# Designing a minibinder for a Myroides ferredoxin subunit

The target is the nitrite reductase/ring-hydroxylating ferredoxin subunit from Myroides.

Target sequence: MKKVFVFIIILFASFSCSKSGGHYTNPYLPSNPVNLTIDLNLPAYDDLRYANGSAVINMPNQGVLGVVIFNLGSDLYAAYDIACPNHKIEPCSSMTLDKRGSIYMSCHCSIHPEPLKYSLITGTSMTEGAEYQMKPYPVTKRGNIISVNY

Starting binder sequence: QNQQQQQRLRQIMEAIRMFLKQVRRQQQQQGQQQQGQRRRQQEQQFRRAFRFLRRFLRKNEDQLNQEGLQEGRQLLRELLRFYRRYFRQ

Folding the sequences together gives this model.
């Protein structure tokens, strides 16, 4: 009982402490900046108001190939580069949602025997053996404004 | 509605389990200088996943069946054991 309680406290303390930031390293993906401000009141971003909703932002000079922002639900958001992280950048590297409201984004490059699918919940490849996960970006929400700054 | 939340839980758990597999596999392959940076990134992803699953279960308790709640809570316990093994120094 005490051991489980102490472990929970230690885990919560780790969440509270500011540590050296995690770093995403990937030989295929350069460290390009992201500076996005999203107004949830705009019709283009209405899906981001709801869990499993996303917005795919195909903008030049925002990260590697652009950014997907995903509503995790429970007042949490995630953001990732839309470039497939597991091969050299090609025209096909810009990943797409499997469908509107999907939690999955897939790379359709022919190097993959089947589309390489990633969960937007963790950025994790759903195919065992993929070396790299999606490149994540910091995301914050303040009122109706979502900011992605890297 | 309840069926949708049960499906959502299964998807969340599948994504988390795939993440844990990737961490385990990469630790077995790692011995180079890059291990420290990758480990810190993975720890941050882990903390996010843990917090999200815990909040999802709490907020959806009334919409999930008892089997789903039990499986989700068991995964939280598995995550705590995993954290001690792979991220504690």
């Amino acid at each position: 009982m005490k051991k489980v309680f102490v472990f929970i406290i230690i885990l919560f303390a780790s969440f509270s402490c500011s540590k050296s930031g995690g770093h995403y390293t990937n030989p295929y993906l350069p460290s390009n900046p992201v500076n996005l401000t999203i107004d949830l009141n705009l019709p283009a971003y209405d899906d981001l108001r709801y869990a499993n909703g996303s917005a795919v932002i195909n903008m030049p000079n925002q990260g590697v190939l652009g950014v997907v922002i995903f509503n995790l639900g429970s007042d949490l958001y995630a953001a990732y580069d839309i470039a497939c992280p597991n091969h050299k950048i090609e025209p096909c590297s810009s990943m797409t949602l499997d469908k509107r409201g999907s939690i999955y984004m897939s790379c359709h490059c022919s190097i993959h025997p089947e589309p390489l699918k990633y969960s937007l919940i963790t950025g994790t490849s759903m195919t065992e053996g993929a070396e790299y996960q999606m490149k994540p970006y910091p995301v914050t929400k303040r009122g109706n404004i979502i900011s992605v700054n890297y | 509605q309840n069926q949708q939340q049960q499906q959502r839980l299964r998807q969340i758990m599948e994504a988390i389990r795939m993440f844990l597999k990737q961490v385990r596999r990469q630790q077995q392959q790692q011995g180079q200088q890059q291990q420290g940076q990758r480990r810190r990134q993975q720890e941050q992803q882990f903390r996010r996943a843990f917090r999200f699953l815990r909040r999802f279960l709490r907020k959806n308790e009334d919409q999930l069946n008892q089997e789903g709640l039990q499986e989700g809570r068991q995964l939280l316990r598995e995550l705590l054991r995993f954290y001690r093994r792979y991220f504690r120094q």

All structures and effects on binding here are computed, not measured, and reflect how a structure prediction model judges each interface.

## Contacts around the target's Ile121 and Thr124

The first variant swaps Ala15→Thr/Phe50→Leu in the binder. Ala15, in helix 1, grazes the target's Ser119, Ile121 and their neighbours, while Phe50, in helix 2, makes no lasting contact. The variant ranks about level with the start, which remains the best design so far. Thr15 hydrogen-bonds to Ser119 and rests against Ile121, but binder Gln45 loses its bond to the target's Thr122 backbone, perhaps cancelling the benefit.

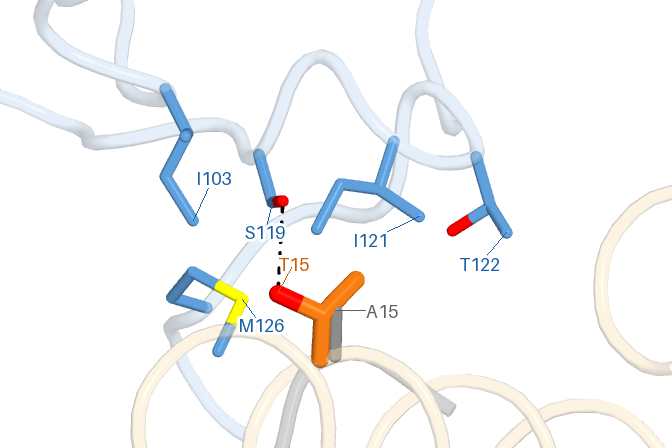
Ala15→Thr near target Ser119, Ile121 and Met126, with the old side chain gray, the new one orange and target residues blue. These views use one predicted model apiece and draw its polar contacts as dashes; only those that persist from model to model count as bonds in the text.

Next comes Glu14→Gln/Phe19→Asn/Phe50→Val. Glu14 lies against target Met126, Phe19 covers target Thr124, and Phe50 has no regular partner. The result is a predicted loss, and the swaps are dropped. Gln14 and Asn19 keep the same partners, though binder Gln45 again loses its backbone bond. A small amide may cover Thr124 less well than an aromatic ring.

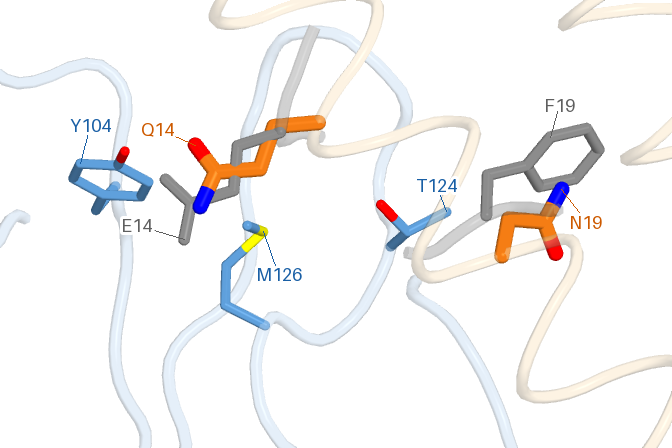
Glu14→Gln/Phe19→Asn with target Tyr104, Thr124 and Met126.

In Phe52→Trp/Leu80→Ile, the original phenylalanine sits in helix 2 against the target's hydrophobic Leu72 and Ile121; Leu80, in helix 3, is off the interface. This variant underperforms in silico and is set aside. Trp52 keeps both partners and adds a hydrogen bond to the Leu72 backbone, while binder Gln37 leaves target His23. The larger ring may fit less comfortably, or Ile80 may disturb the binder's own packing.

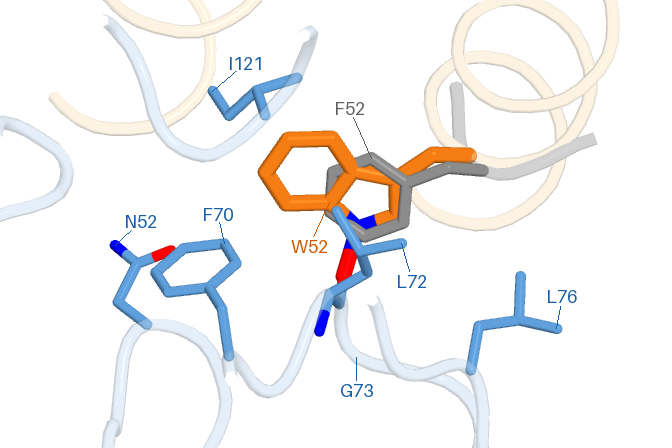
Phe52→Trp among target Phe70, Leu72 and Ile121.

## The target's Glu128 loop and the outer contacts

Lys21→Met/Phe50→Asn/Tyr83→Leu changes all three helices. Lys21 brushes target Glu128, Phe50 has no stable partner on the target, and Tyr83 touches target Leu11. The variant ranks far lower and is discarded. With no reliable binding arrangement predicted, its contacts cannot be read. Removing a positive charge near Glu128 could matter, as could losing aromatics that may support the fold.

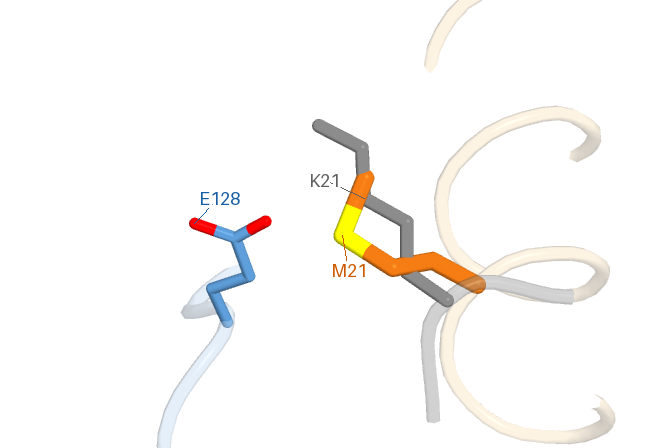
Lys21→Met beside target Glu128.

Another variant combines Lys21→Glu/Arg25→Val/Arg54→Lys. Lys21 and Arg25 skim the target loop from Glu128 to Ala130, whereas Arg54 stays clear of the target. A large predicted loss rules it out. Again the model cannot place the binder with confidence. Charge is a plausible cause, since helix 1 gives up two positive side chains and brings a carboxylate toward Glu128.

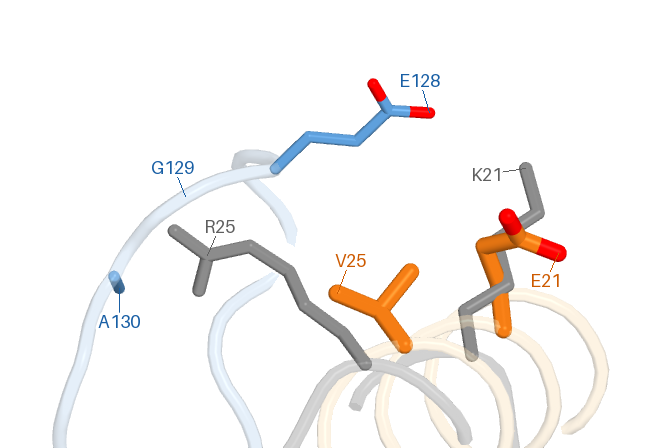
Arg25→Val/Lys21→Glu beside target Glu128, Gly129 and Ala130.

Gln37→Glu/Arg40→Tyr alters the early part of helix 2, where Gln37 leans on target His23 and Arg40 grazes target Gly21 to His23. The ranking hardly moves, so the start is retained. Tyr40 settles against Gly22 while Glu37 loosens from His23. This glycine-rich loop is probably flexible enough to accept different neighbours.

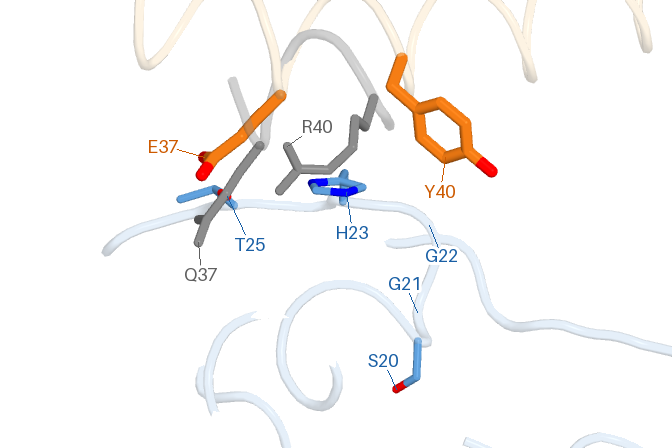
Arg40→Tyr/Gln37→Glu along target Gly21, Gly22 and His23.

With Gln22→Ala/Gln26→Leu/Phe52→Arg, both main helices change. Gln22 lightly touches target Ala130 to Gln133, Gln26 hydrogen-bonds to the target's Glu131 backbone, and Phe52 covers target Leu72 and Ile121. The variant underperforms badly in silico and is rejected. No dependable complex emerges. A charged arginine on that hydrophobic patch is a likely cost, although Leu26 also lacks a side chain that can bond to Glu131.

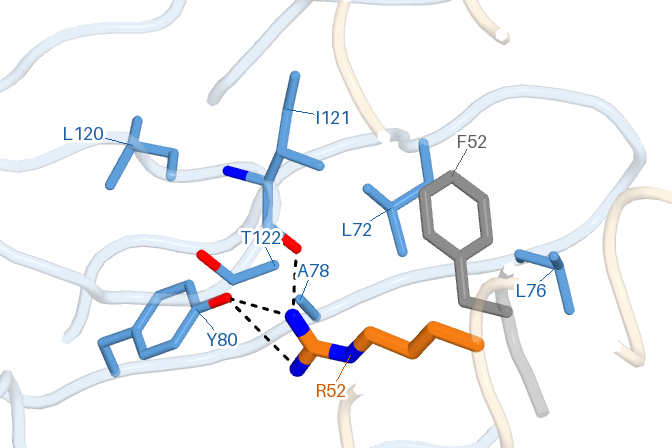
Phe52→Arg near target Leu72, Tyr80 and Ile121.

Arg8→Tyr/Tyr83→Phe replaces an arginine hydrogen-bonded to target Asn52 and the tyrosine next to target Leu11. The prediction is essentially unchanged, and neither swap is kept. Tyr8 only brushes the target's Asn52 and Gly101, and Phe83 has no persistent contact. Both original interactions therefore seem dispensable.

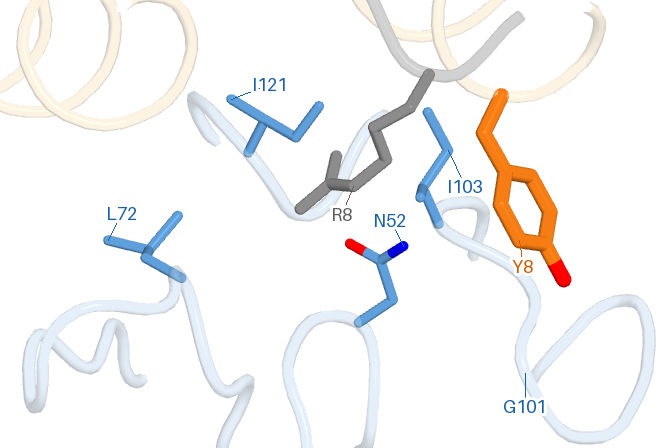
Arg8→Tyr near target Asn52, Gly101 and Ile103.

## The target's Thr122, Tyr80 and Ser74

Now consider Phe19→Trp/Arg54→Glu/Arg55→Asn. Phe19 rests on target Thr124, Arg54 has no target partner, and Arg55 lies against target Ser74. This is a large predicted gain, and the variant becomes the best design so far.

The binder shifts position, with Trp19 spanning Thr122 and Thr124, Asn55 lightly touching the Ser74 region, and Glu54 still free. Binder Gln11, Lys21 and Gln22 gain contacts with target Tyr104, Glu128 and Gln133, respectively. The broader ring and the shorter side chain at 55 may let the helices seat better, but no swap is tested alone.

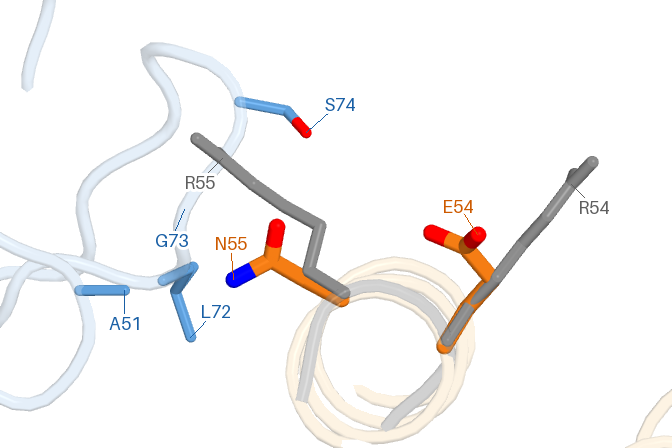
Arg55→Asn/Arg54→Glu near target Ala51, Leu72, Gly73 and Ser74.

On this new background comes Arg40→Met/Gln45→Glu. Arg40 skims target Gly21 and Gly22, while Gln45 hydrogen-bonds to the target's Thr122 backbone and Gln133. The variant ranks lower and is not adopted. Met40 stays peripheral, Glu45 touches Thr122 but forms neither bond, and binder Arg25 loses a salt bridge to target Glu128. Glutamate lacks glutamine's hydrogen-bond donor, which may explain the decline.

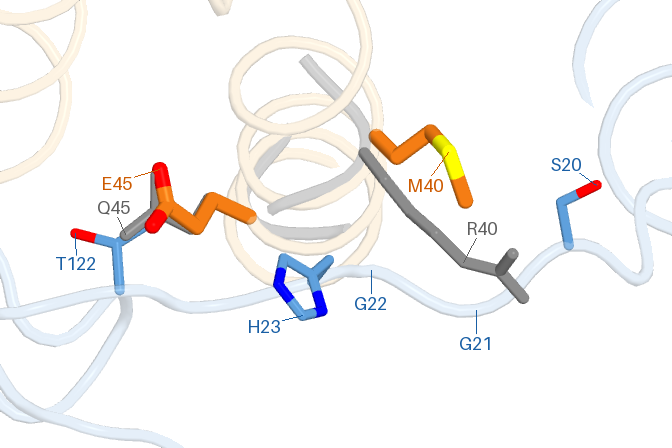
Gln45→Glu/Arg40→Met with target Gly21, Gly22 and Thr122.

Glu14→Asp/Gln45→Phe/Arg48→Leu changes the same glutamine, along with Glu14, which contacts target Met126, and Arg48, which lies on target Leu72 and hydrogen-bonds to target Tyr80. The predicted loss is large, so the swaps go no further. As the binder moves, Asp14 scarcely reaches Met126, Phe45 lies against target Gln133 and Pro136, and Leu48 disengages. Nonpolar side chains at 45 and 48 cannot make the hydrogen bonds that probably hold helix 2 in place.

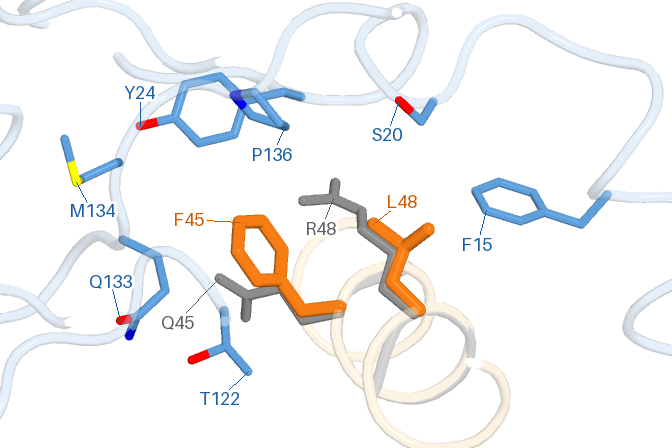
Gln45→Phe/Arg48→Leu with target Tyr24, Thr122, Gln133 and Pro136.

In Gln37→Asn/Arg48→Gln, the outgoing Gln37 only grazes the target's His23 loop, and Arg48 engages target Leu72 and Tyr80. The variant outperforms the best design so far in silico and takes its place. Gln48 preserves both interactions and adds a hydrogen bond to the target's Ile121 backbone. Asn37 rests on His23, whose backbone now bonds to binder Gln41. An amide that bridges Tyr80 and Ile121 is an attractive explanation, though Asn37 may contribute.

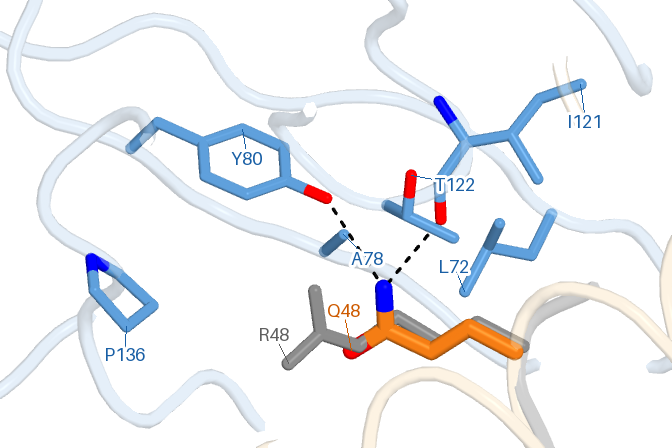
Arg48→Gln among target Leu72, Tyr80, Ile121 and Thr122.

## The target's Phe70, Met126 and surrounding rim

Arg8→Gln/Trp19→Asn/Phe52→Tyr is made from this updated design. Arg8 now bonds to the target's Gly101 backbone, Trp19 covers target Thr122 and Thr124, and Phe52 nestles among target Asn52, Phe70, Leu72 and Ile121. A predicted loss follows, and the variant is dropped. Gln8 loses the backbone bond, while Asn19 and Tyr52 gain hydrogen bonds to the target's Thr124 and Asn52, respectively. As with the earlier Asn19 variant, reduced aromatic coverage may be the cost, and new hydrogen bonds need not repay it.

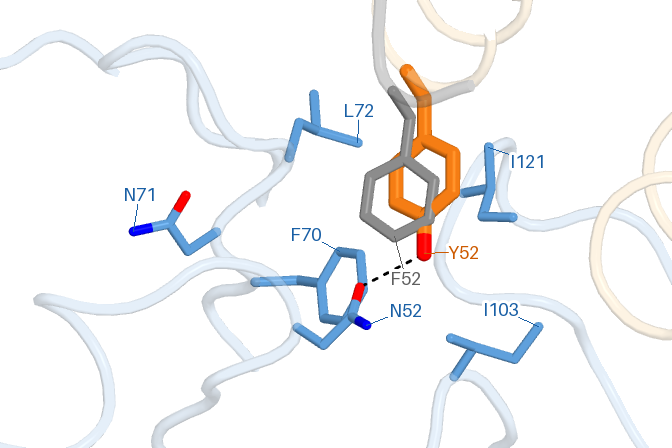
Phe52→Tyr among target Asn52, Phe70, Leu72 and Ile121.

For Ala15→Pro/Gln22→Tyr/Asn55→Leu, the original residues contact target Met126, hydrogen-bond to the target's Ser125 backbone, and hydrogen-bond to target Ser74, respectively. The variant ranks much lower and is abandoned. In a shifted complex, Pro15 touches target Ser119 and Met126, Tyr22 bonds to the target's Glu131 backbone instead, and Leu55 cannot bond to Ser74. Proline probably distorts helix 1, compounding the loss of the original polar contacts.

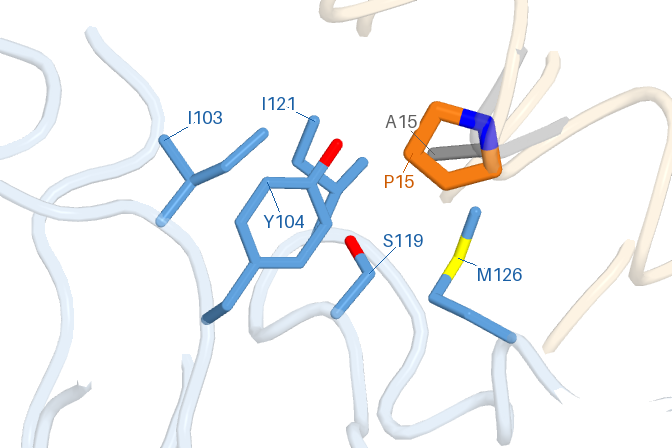
Ala15→Pro near target Ser119, Ile121 and Met126.

Gln35→Pro/Gly36→Pro/Gln41→Met returns to the start of helix 2. Gln35 and Gly36 have no regular target contacts, while Gln41 touches target Gly22 and bonds to the target's His23 backbone. In silico it is a tie, leaving the best design so far in place. Both prolines stay off the target, and Met41 lies against target Tyr24, perhaps compensating for the lost bond. Proline is generally easier to accommodate where a helix begins than in its middle.

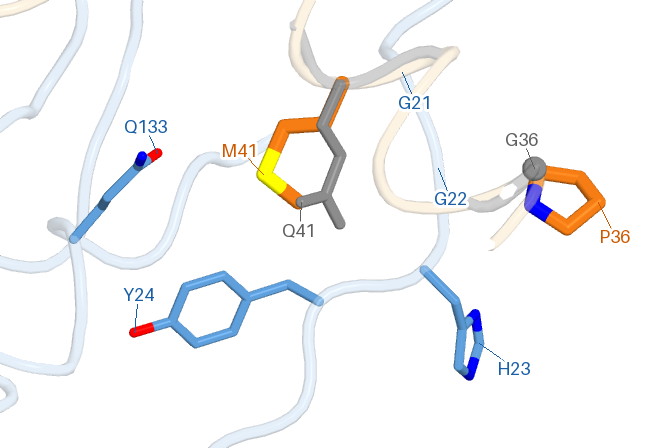
Gln41→Met/Gly36→Pro near target Gly22, His23 and Tyr24.

Glu14→Met/Ala15→Leu/Phe52→Leu replaces two neighbours of target Met126 and the ring beside target Phe70, Leu72 and Ile121. The variant falls far down the ranking and is discarded. Its placement is too uncertain to assign contacts. Leucine may be too bulky at 15, where the smaller threonine is tolerated, and may fill the site at 52 less well than phenylalanine.

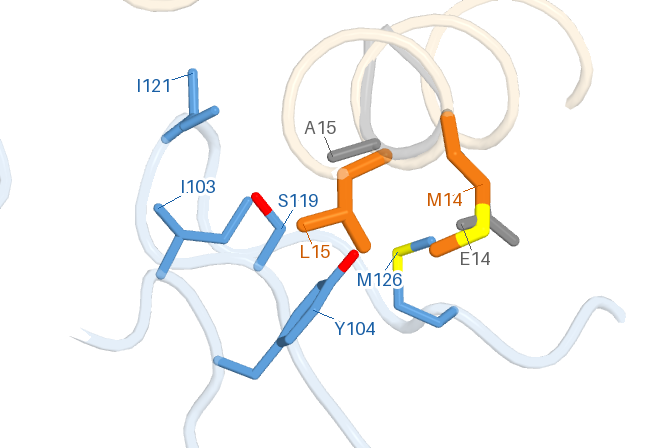
Ala15→Leu/Glu14→Met near target Tyr104, Ser119 and Met126.

In Gln11→Glu/Gly36→Pro/Phe56→Gln, only Gln11 starts with a consistent partner, target Tyr104. The model finds no clear gain or loss, and the swaps are not carried forward. Glu11 hydrogen-bonds to Tyr104 through its own backbone, Gln56 brushes target Ala51 and Asn52, and Pro36 stays clear. Binder Gln41 trades its bond to target His23 for one to target Gln133. These look like roughly even exchanges.

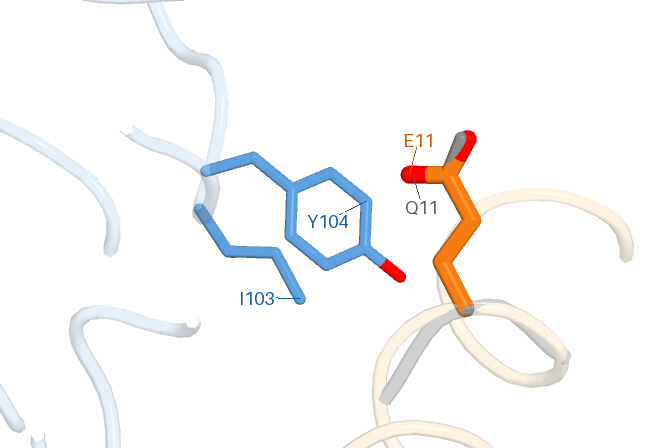
Gln11→Glu beside target Ile103 and Tyr104.

## The complete interface

The best design overall carries Phe19→Trp/Gln37→Asn/Arg48→Gln/Arg54→Glu/Arg55→Asn. It ranks far above the start, and its interface is predicted with confidence.

Final binder sequence: QNQQQQQRLRQIMEAIRMWLKQVRRQQQQQGQQQQGNRRRQQEQQFRQAFRFLENFLRKNEDQLNQEGLQEGRQLLRELLRFYRRYFRQ

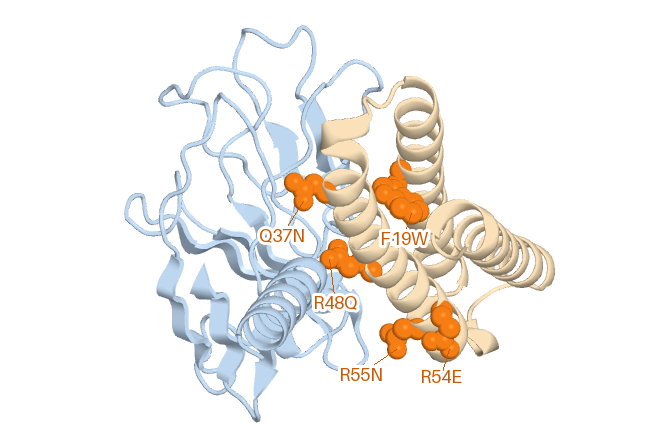
The final complex, with the target pale blue, the binder pale orange and side chains that differ from the start as orange spheres.

Because every variant combines swaps, preferences at single positions remain inferences. The predictions favor a hydrophobic centre, with binder Phe52 on target Phe70, Leu72 and Ile121, a broad tryptophan at 19 over target Thr122 and Thr124, and a small residue at 15 beside target Met126, which binder Glu14 and Met18 also contact.

Around that centre they favor neutral amides: binder Gln45 for target Thr122 and Gln133, Gln48 for target Tyr80 and the Ile121 backbone, Gln22 for the target's Ser125 backbone, and Asn55 for target Ser74. A positive side chain at binder position 21 suits target Glu128. Binder positions 11 and 35 to 41 appear more forgiving.

The predictions argue against replacing Phe52 or Lys21, shrinking 19 to asparagine, putting proline or leucine at 15, introducing an acid at 45, or placing nonpolar side chains at 45 and 48.